Minibinder mutations against a Lactobacillaceae flavodoxin

A loop tryptophan is the most distinctive residue of this site on flavodoxin, a small electron-carrier protein. The target comes from Lactobacillaceae, and the binder is a helical design of 84 residues.

Target sequence: MKVAVRYYSKSGSTKKLADAVAEAVDTKAYSVDTPITEPVDLLFIGGAPYIASQLDKHLRDFIHTLSYEQVKQIAVFSTSNWKMSIEPQTKRALRDDRIKIVDRGYMGRGALGVINESHPNAAECAAAAAYAKATVAKLAR

Starting design: QAYEYYYRAEKRKYSPKELAVLERVAAAFDGNPEAAEDFLTQQGEKNPISARLGDEYREYRRRGDREKARKVALAALMYGLMHN

Predicted structure:
Amino acid sequence: MKVAVRYYSKSGSTKKLADAVAEAVDTKAYSVDTPITEPVDLLFIGGAPYIASQLDKHLRDFIHTLSYEQVKQIAVFSTSNWKMSIEPQTKRALRDDRIKIVDRGYMGRGALGVINESHPNAAECAAAAAYAKATVAKLAR
Amino acid sequence: QAYEYYYRAEKRKYSPKELAVLERVAAAFDGNPEAAEDFLTQQGEKNPISARLGDEYREYRRRGDREKARKVALAALMYGLMHN
């Protein structure tokens, strides 16, 4: 199974999860500035939902350009104080409806000013890694 | 109606600085109903109290009571952060 990991992260919170996910599935995480040039079976996409707003434009534009020939399925991961998924926003940004999002994804906490300043923590990174391994194993069957 | 109880009970758990942040988020839902719906749906999946608060928010929005809808949104934000 060919797997890639892409993220967008202003503060570095989502990057921490992306690195843990990539390590768990034996690849390297890149920001969305790195296009998908080799077809993959599964793309992990990470971002912050920005609870009262849209996804960051960098992430939205990256998702909007994806085609089924590049990516067959997407698994999402996120940082949010309310453990919000980016799955609905990712689905709305996709133009190719053949690409399926596997589930709600991994949802970790992230900082909001003084609230949750220590997130994501090591336990959350380990949980994201476990989610990534389980997702690959499930889809490989 | 449930929102008044949870608004008062949860508000006591936050500092003025934290409440100011949460109030700004609740106010921003007025201009982004799609984001409000994503939030309320996902919180409702985690907790039946959050689901009830979501239903109350939708009802006040339907009635055009923006002030009460914002207070319900704030209750859902406070409750969700503490319990979900």

The tryptophan, W82, meets binder residues L22, F39, Q43, L77 and L81. Around it the target presents hydrophobic I51, A52, M84, L112 and I115, and positively charged R92 and R104. All structures and binding effects here are computed, and none is measured. Each trial mutates the parent, meaning the best design so far. Mutations are always in the binder.

Trial 1. With V21->Q and A28->E in place, the target is predicted to be engaged about as well as by the parent. Both positions are in helix 2. Q21 trades valine's packing on target L112 for a hydrogen bond to its backbone, and E28 reaches target A52, which alanine only grazes. The changes may simply balance out. The starting design remains the parent.

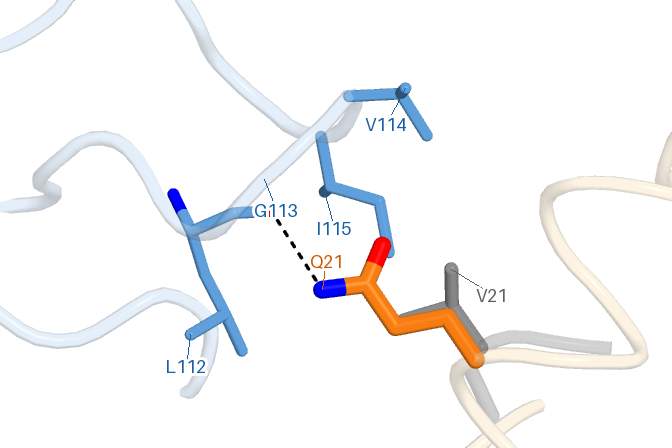
V21->Q beside target L112, V114 and I115, with the old side chain gray, the new one orange and target residues blue, as in all close-ups. Here and below, any dashes link polar atoms that lie close in one sampled model; a bond that most other predictions lack is treated as absent in the text.

Trial 2. The computed verdict on F39->M and Q42->F, both in helix 3, is reduced binding. F39 spans target I51, W82 and M84, whereas methionine misses I51. F42 keeps glutamine's packing partners but loses its hydrogen bond to the target S85 backbone. Either mutation could be responsible, and neither is kept.

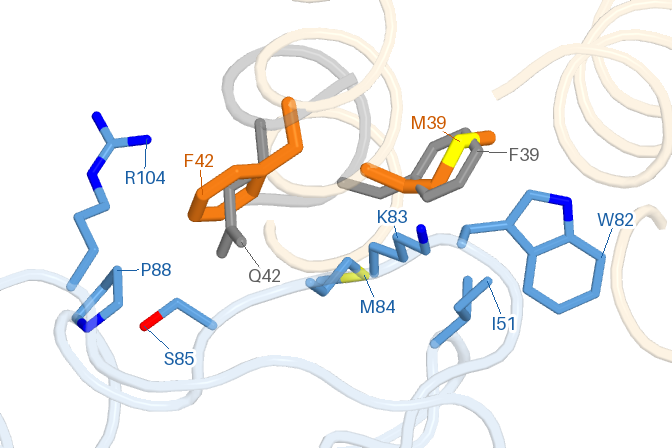
Q42->F and F39->M with target I51, W82, M84, S85 and R104.

Trial 3. In silico, the affinity of the F39->S, Q42->N, L81->I variant declines sharply relative to the parent. No reliable bound structure emerges, so the new contacts are unknown. Serine is probably too small and polar for the hydrophobic patch under F39, though the shorter amide at 42 and the changed branching at 81, in helix 5, may also matter. The parent stands.

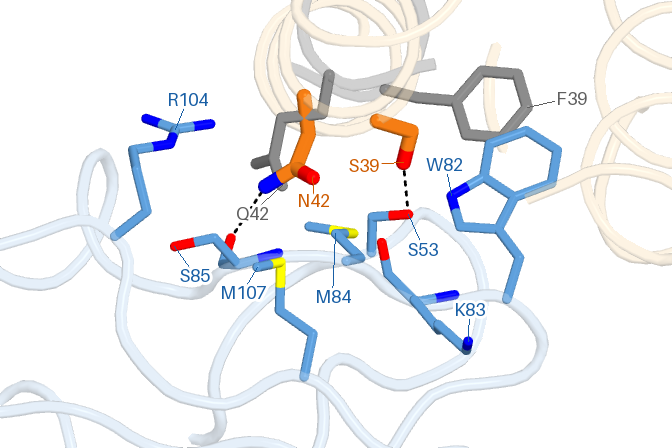
Q42->N and F39->S with target W82, M84, S85 and R104.

Trial 4. The F29->R, N32->F, F39->L variant is predicted to have far lower affinity than the parent, and it is dropped. Its placement on the target is uncertain. In the parent, both phenylalanines touch target I51, and loop residue N32 hydrogen-bonds to the target A52 backbone. Removing both rings and that amide plausibly undermines the hold on this loop.

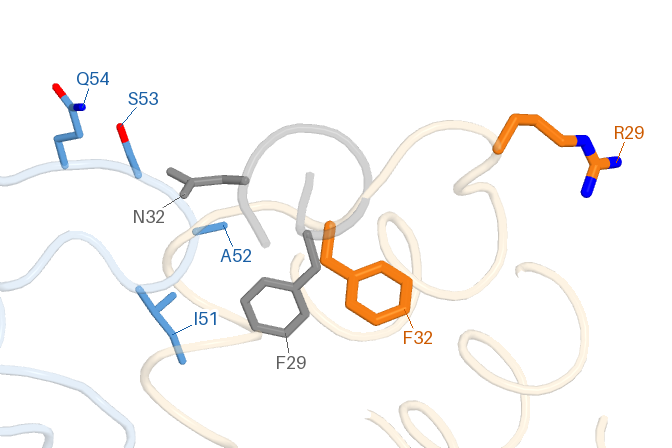
F29->R and N32->F, overlaid on the parent's pose, with target I51, A52 and S53.

Trial 5. For the E34->A, D38->R variant, the modelled interface binds worse. Both original helix 3 acids form salt bridges with target R92. A34 makes no lasting contact, and R38, despite a hydrogen bond to the target S53 backbone, brings positive charge close to R92. Exchanging attraction for repulsion is the likely cost. Both acids stay.

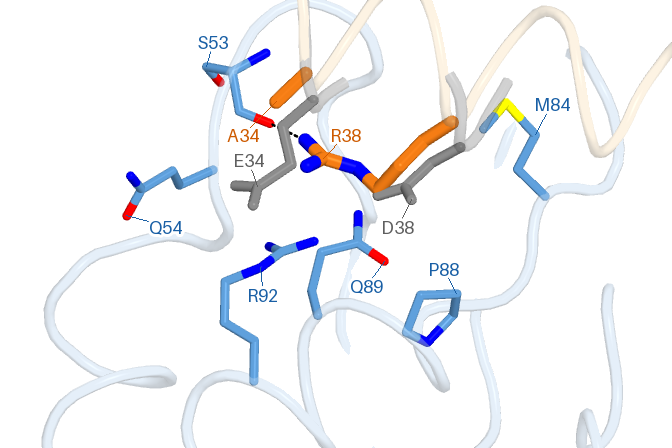
D38->R and E34->A with target S53, Q89 and R92.

Trial 6. With V25->Q, K46->E and L81->P in place, predicted binding is weaker than the parent's. Q25 gains packing on target I51 and W82, and E46 replaces a hydrogen bond to the target K83 backbone with a salt bridge to that lysine. P81 keeps W82 and gains a backbone hydrogen bond to target R109, but gives up N81 and I115. Proline may distort the end of helix 5, since binder N84 also loses its bond to K83. Nothing carries forward.

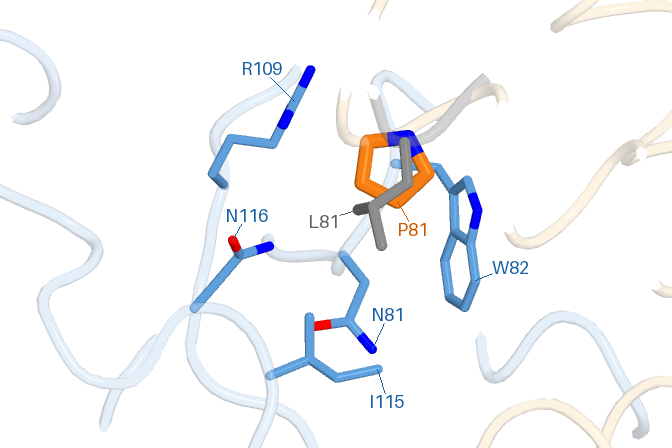
L81->P with target N81, W82, R109 and I115.

Trial 7. The computed verdict on A35->S, T41->E and L81->G is improved binding. In helix 3, S35 keeps alanine's packing on target A52 and adds hydrogen bonds to A52 and S53. E41, like the threonine before it, hardly reaches target R104, and G81 surrenders leucine's packing. A small hydroxyl meeting loop backbone is the most plausible gain, although it is not tested alone. This variant becomes the parent.

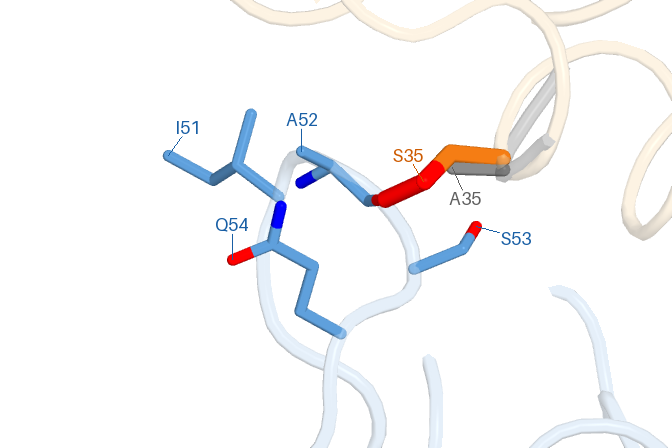
A35->S with target I51, A52 and S53.

Trial 8. In silico, the affinity of the N32->T, Q42->E variant falls far below the parent's. T32 still rests on target A52. E42 keeps the hydrogen bond to the target S85 backbone and pairs with R104, while binder E45 loses its own salt bridge to that arginine. Acids at 41, 42 and 45 may crowd one another, but the contacts do not clearly explain so large a drop. The parent is unchanged.

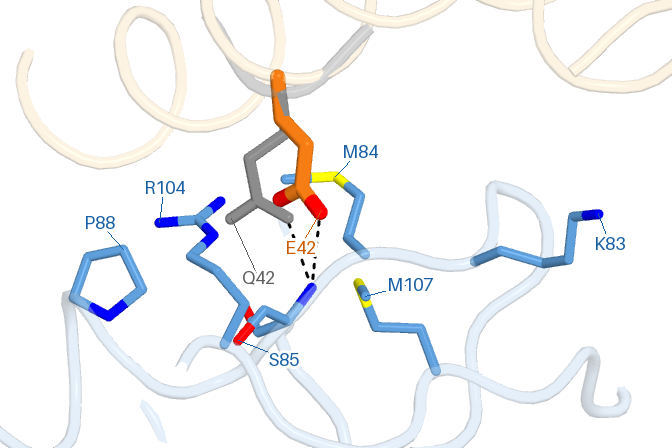
Q42->E with target M84, S85 and R104.

Trial 9. The E18->K, V25->E, G81->L variant has higher predicted affinity than the parent. In helix 2, K18 lies against target I115 as the glutamate does, and position 25 shifts from target I51 and W82 to L112. L81 again packs on target N81, W82 and I115. That recovered hydrophobic contact may drive the gain, which would suggest that trial 7 advances despite its glycine. All three mutations carry forward.

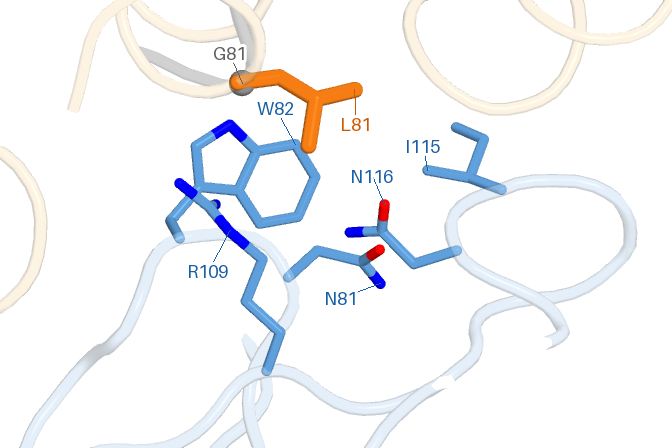
G81->L with target N81, W82 and I115.

Trial 10. For the P16->D, Q42->V variant, the interface is predicted to bind better. Position 16 makes no steady target contact before or after, though aspartate can favor the start of a helix. V42 gives up target S85 and packs only on R104, so the S85 hydrogen bond appears dispensable. Binder E41 now forms a salt bridge with R104, perhaps because the compact valine leaves room, and S35 hydrogen-bonds to the target I51 backbone. This is the new parent.

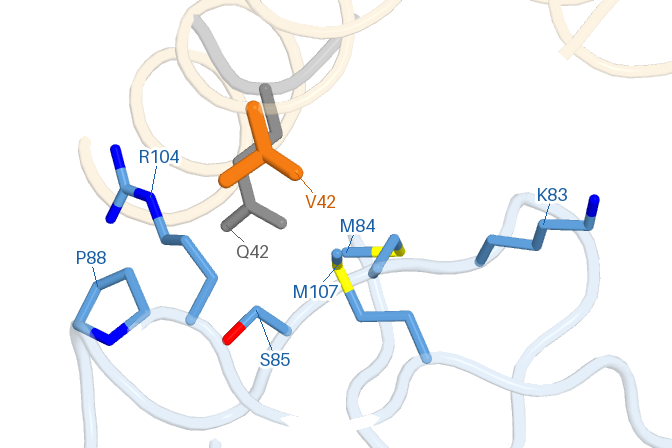
Q42->V with target M84, S85 and R104.

Trial 11. With L22->M in place, the target is predicted to be engaged better than by the parent. As the only mutation, it earns the credit. Both side chains pack from helix 2 onto target W82, so the contacts alone do not explain the gain. Flexible, sulfur-containing methionine may fit the indole ring more closely than branched leucine. M22 is kept.

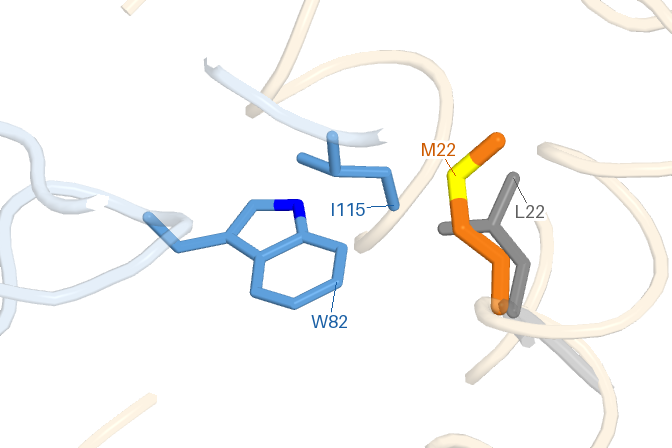
L22->M with target W82 and I115.

Trial 12. The computed verdict on D38->T, F39->L and G80->R is greatly reduced binding. The complex cannot be modelled with confidence. Threonine removes a charge partner of target R92, and leucine removes the ring that spans I51, W82 and M84. Arginine adds bulk and positive charge where helix 5 skims target W82 and R109. Any of these could hurt, and the parent stays.

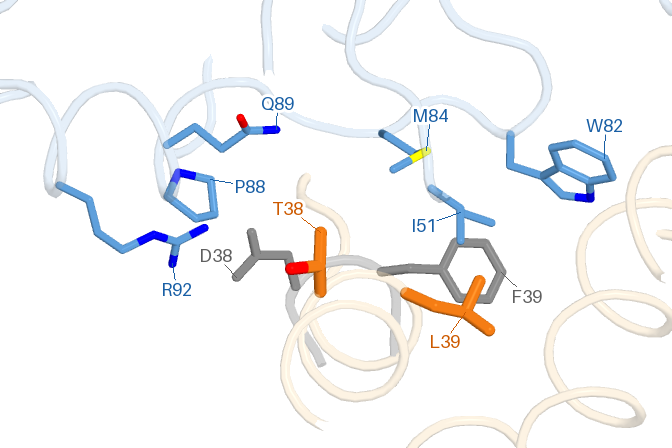
D38->T and F39->L, overlaid on the parent's pose, with target I51, W82, M84 and R92.

Trial 13. In silico, the affinity of the E41->R, E45->Q, L77->R variant declines steeply, and no trustworthy pose is found. The helix 3 mutations remove both acids paired with target R104 and put a like charge nearby. In helix 5, a charged side chain replaces the leucine lying on target W82. Both regions probably suffer, and the variant is discarded.

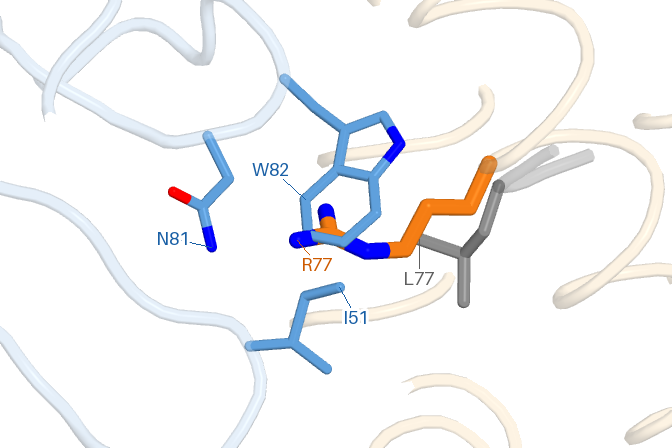
L77->R, overlaid on the parent's pose, with target I51, N81 and W82.

Trial 14. The K17->E, D38->E, Q43->A variant has much lower predicted affinity than the parent. E17 still packs on target V114, E38 keeps aspartate's contacts with target P88 and R92, and A43 loses only a glancing touch on W82. Elsewhere, binder S35, V42 and K46 lose contacts with target I51, R104 and M107, respectively. The longer acid might displace helix 3, but the size of the loss is largely unexplained. None of these mutations is kept.

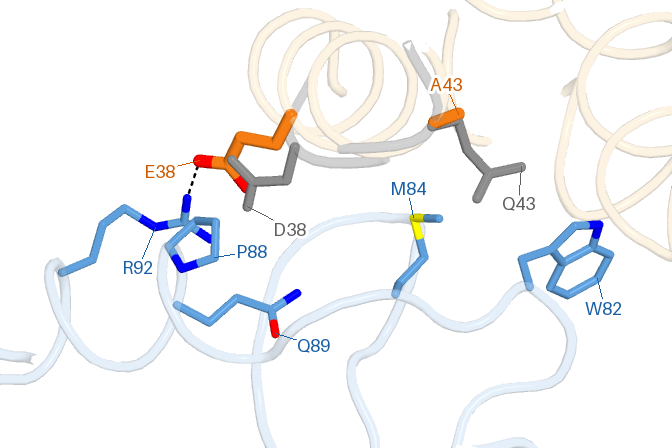
D38->E and Q43->A with target W82, P88 and R92.

Trial 15. For the F29->S, D38->N, L77->P variant, predicted binding is far worse, with no dependable bound structure. Serine removes the ring on target I51, and asparagine lacks the charge to pair with R92. Proline may bend helix 5 just where L77 packs on target W82 and hydrogen-bonds to it through the backbone. The parent is retained.

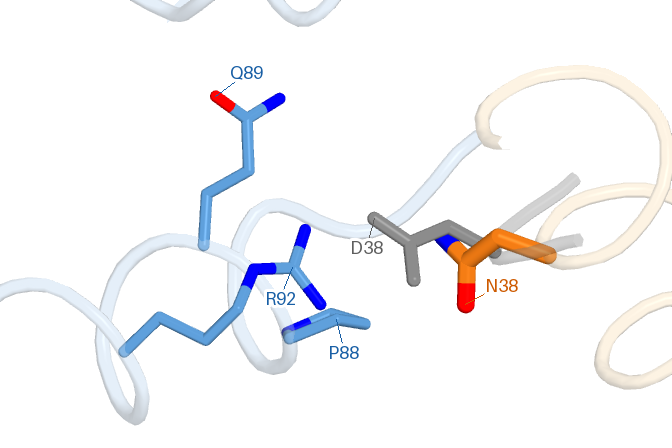
D38->N, overlaid on the parent's pose, with target P88, Q89 and R92.

Trial 16. With N32->D, L77->M and N84->Q in place, the target is predicted to be engaged far less well than by the parent. The binding pose is unresolved. Aspartate may sit poorly beside hydrophobic target I51 and A52, and methionine reshapes a contact with W82. N84 binds target K83 through its backbone, which glutamine could also do. No single cause stands out, and the parent stays.

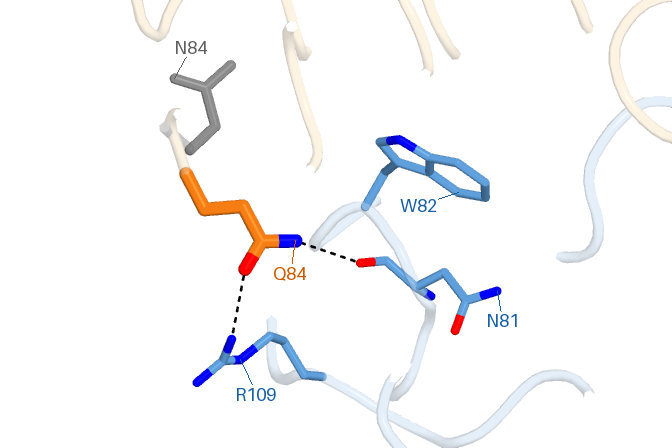
N84->Q with target N81, W82 and R109.

The best design is the one from trial 11, predicted to bind far better than the start and with a confidently modelled interface. It carries P16->D, E18->K, L22->M, V25->E, A35->S, T41->E and Q42->V, with leucine restored at 81.

Final design: QAYEYYYRAEKRKYSDKKLAVMEREAAAFDGNPESAEDFLEVQGEKNPISARLGDEYREYRRRGDREKARKVALAALMYGLMHN

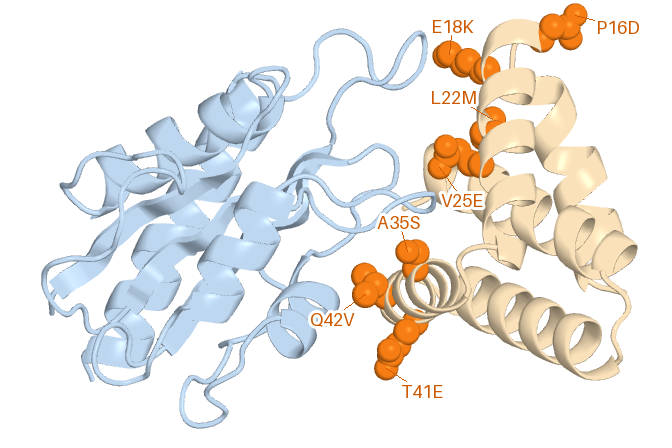
The whole final complex, with the target pale blue, the binder pale orange and side chains that differ from the start as orange spheres.

The predictions favor a hydrophobic cradle for target W82, built from binder M22, F39, L77 and L81, with V21 covering target L112 and I115. Only methionine at 22 is supported by a lone mutation, so the other preferences are inferred from combinations. At the target's I51 and A52, the favored partners are aromatic F29, neutral polar N32 and a small hydrogen-bonding serine at 35. The target's arginines call for acids: E34 and D38 for R92, and E41 and E45 for R104, with a compact valine at 42.

The predictions disfavor positive charge facing those arginines, an acid at 42 and proline in helix 5. Every variant that replaces F29, N32, D38, F39 or L77 ranks below its parent, even when the substitution looks conservative, so these residues are best left in place.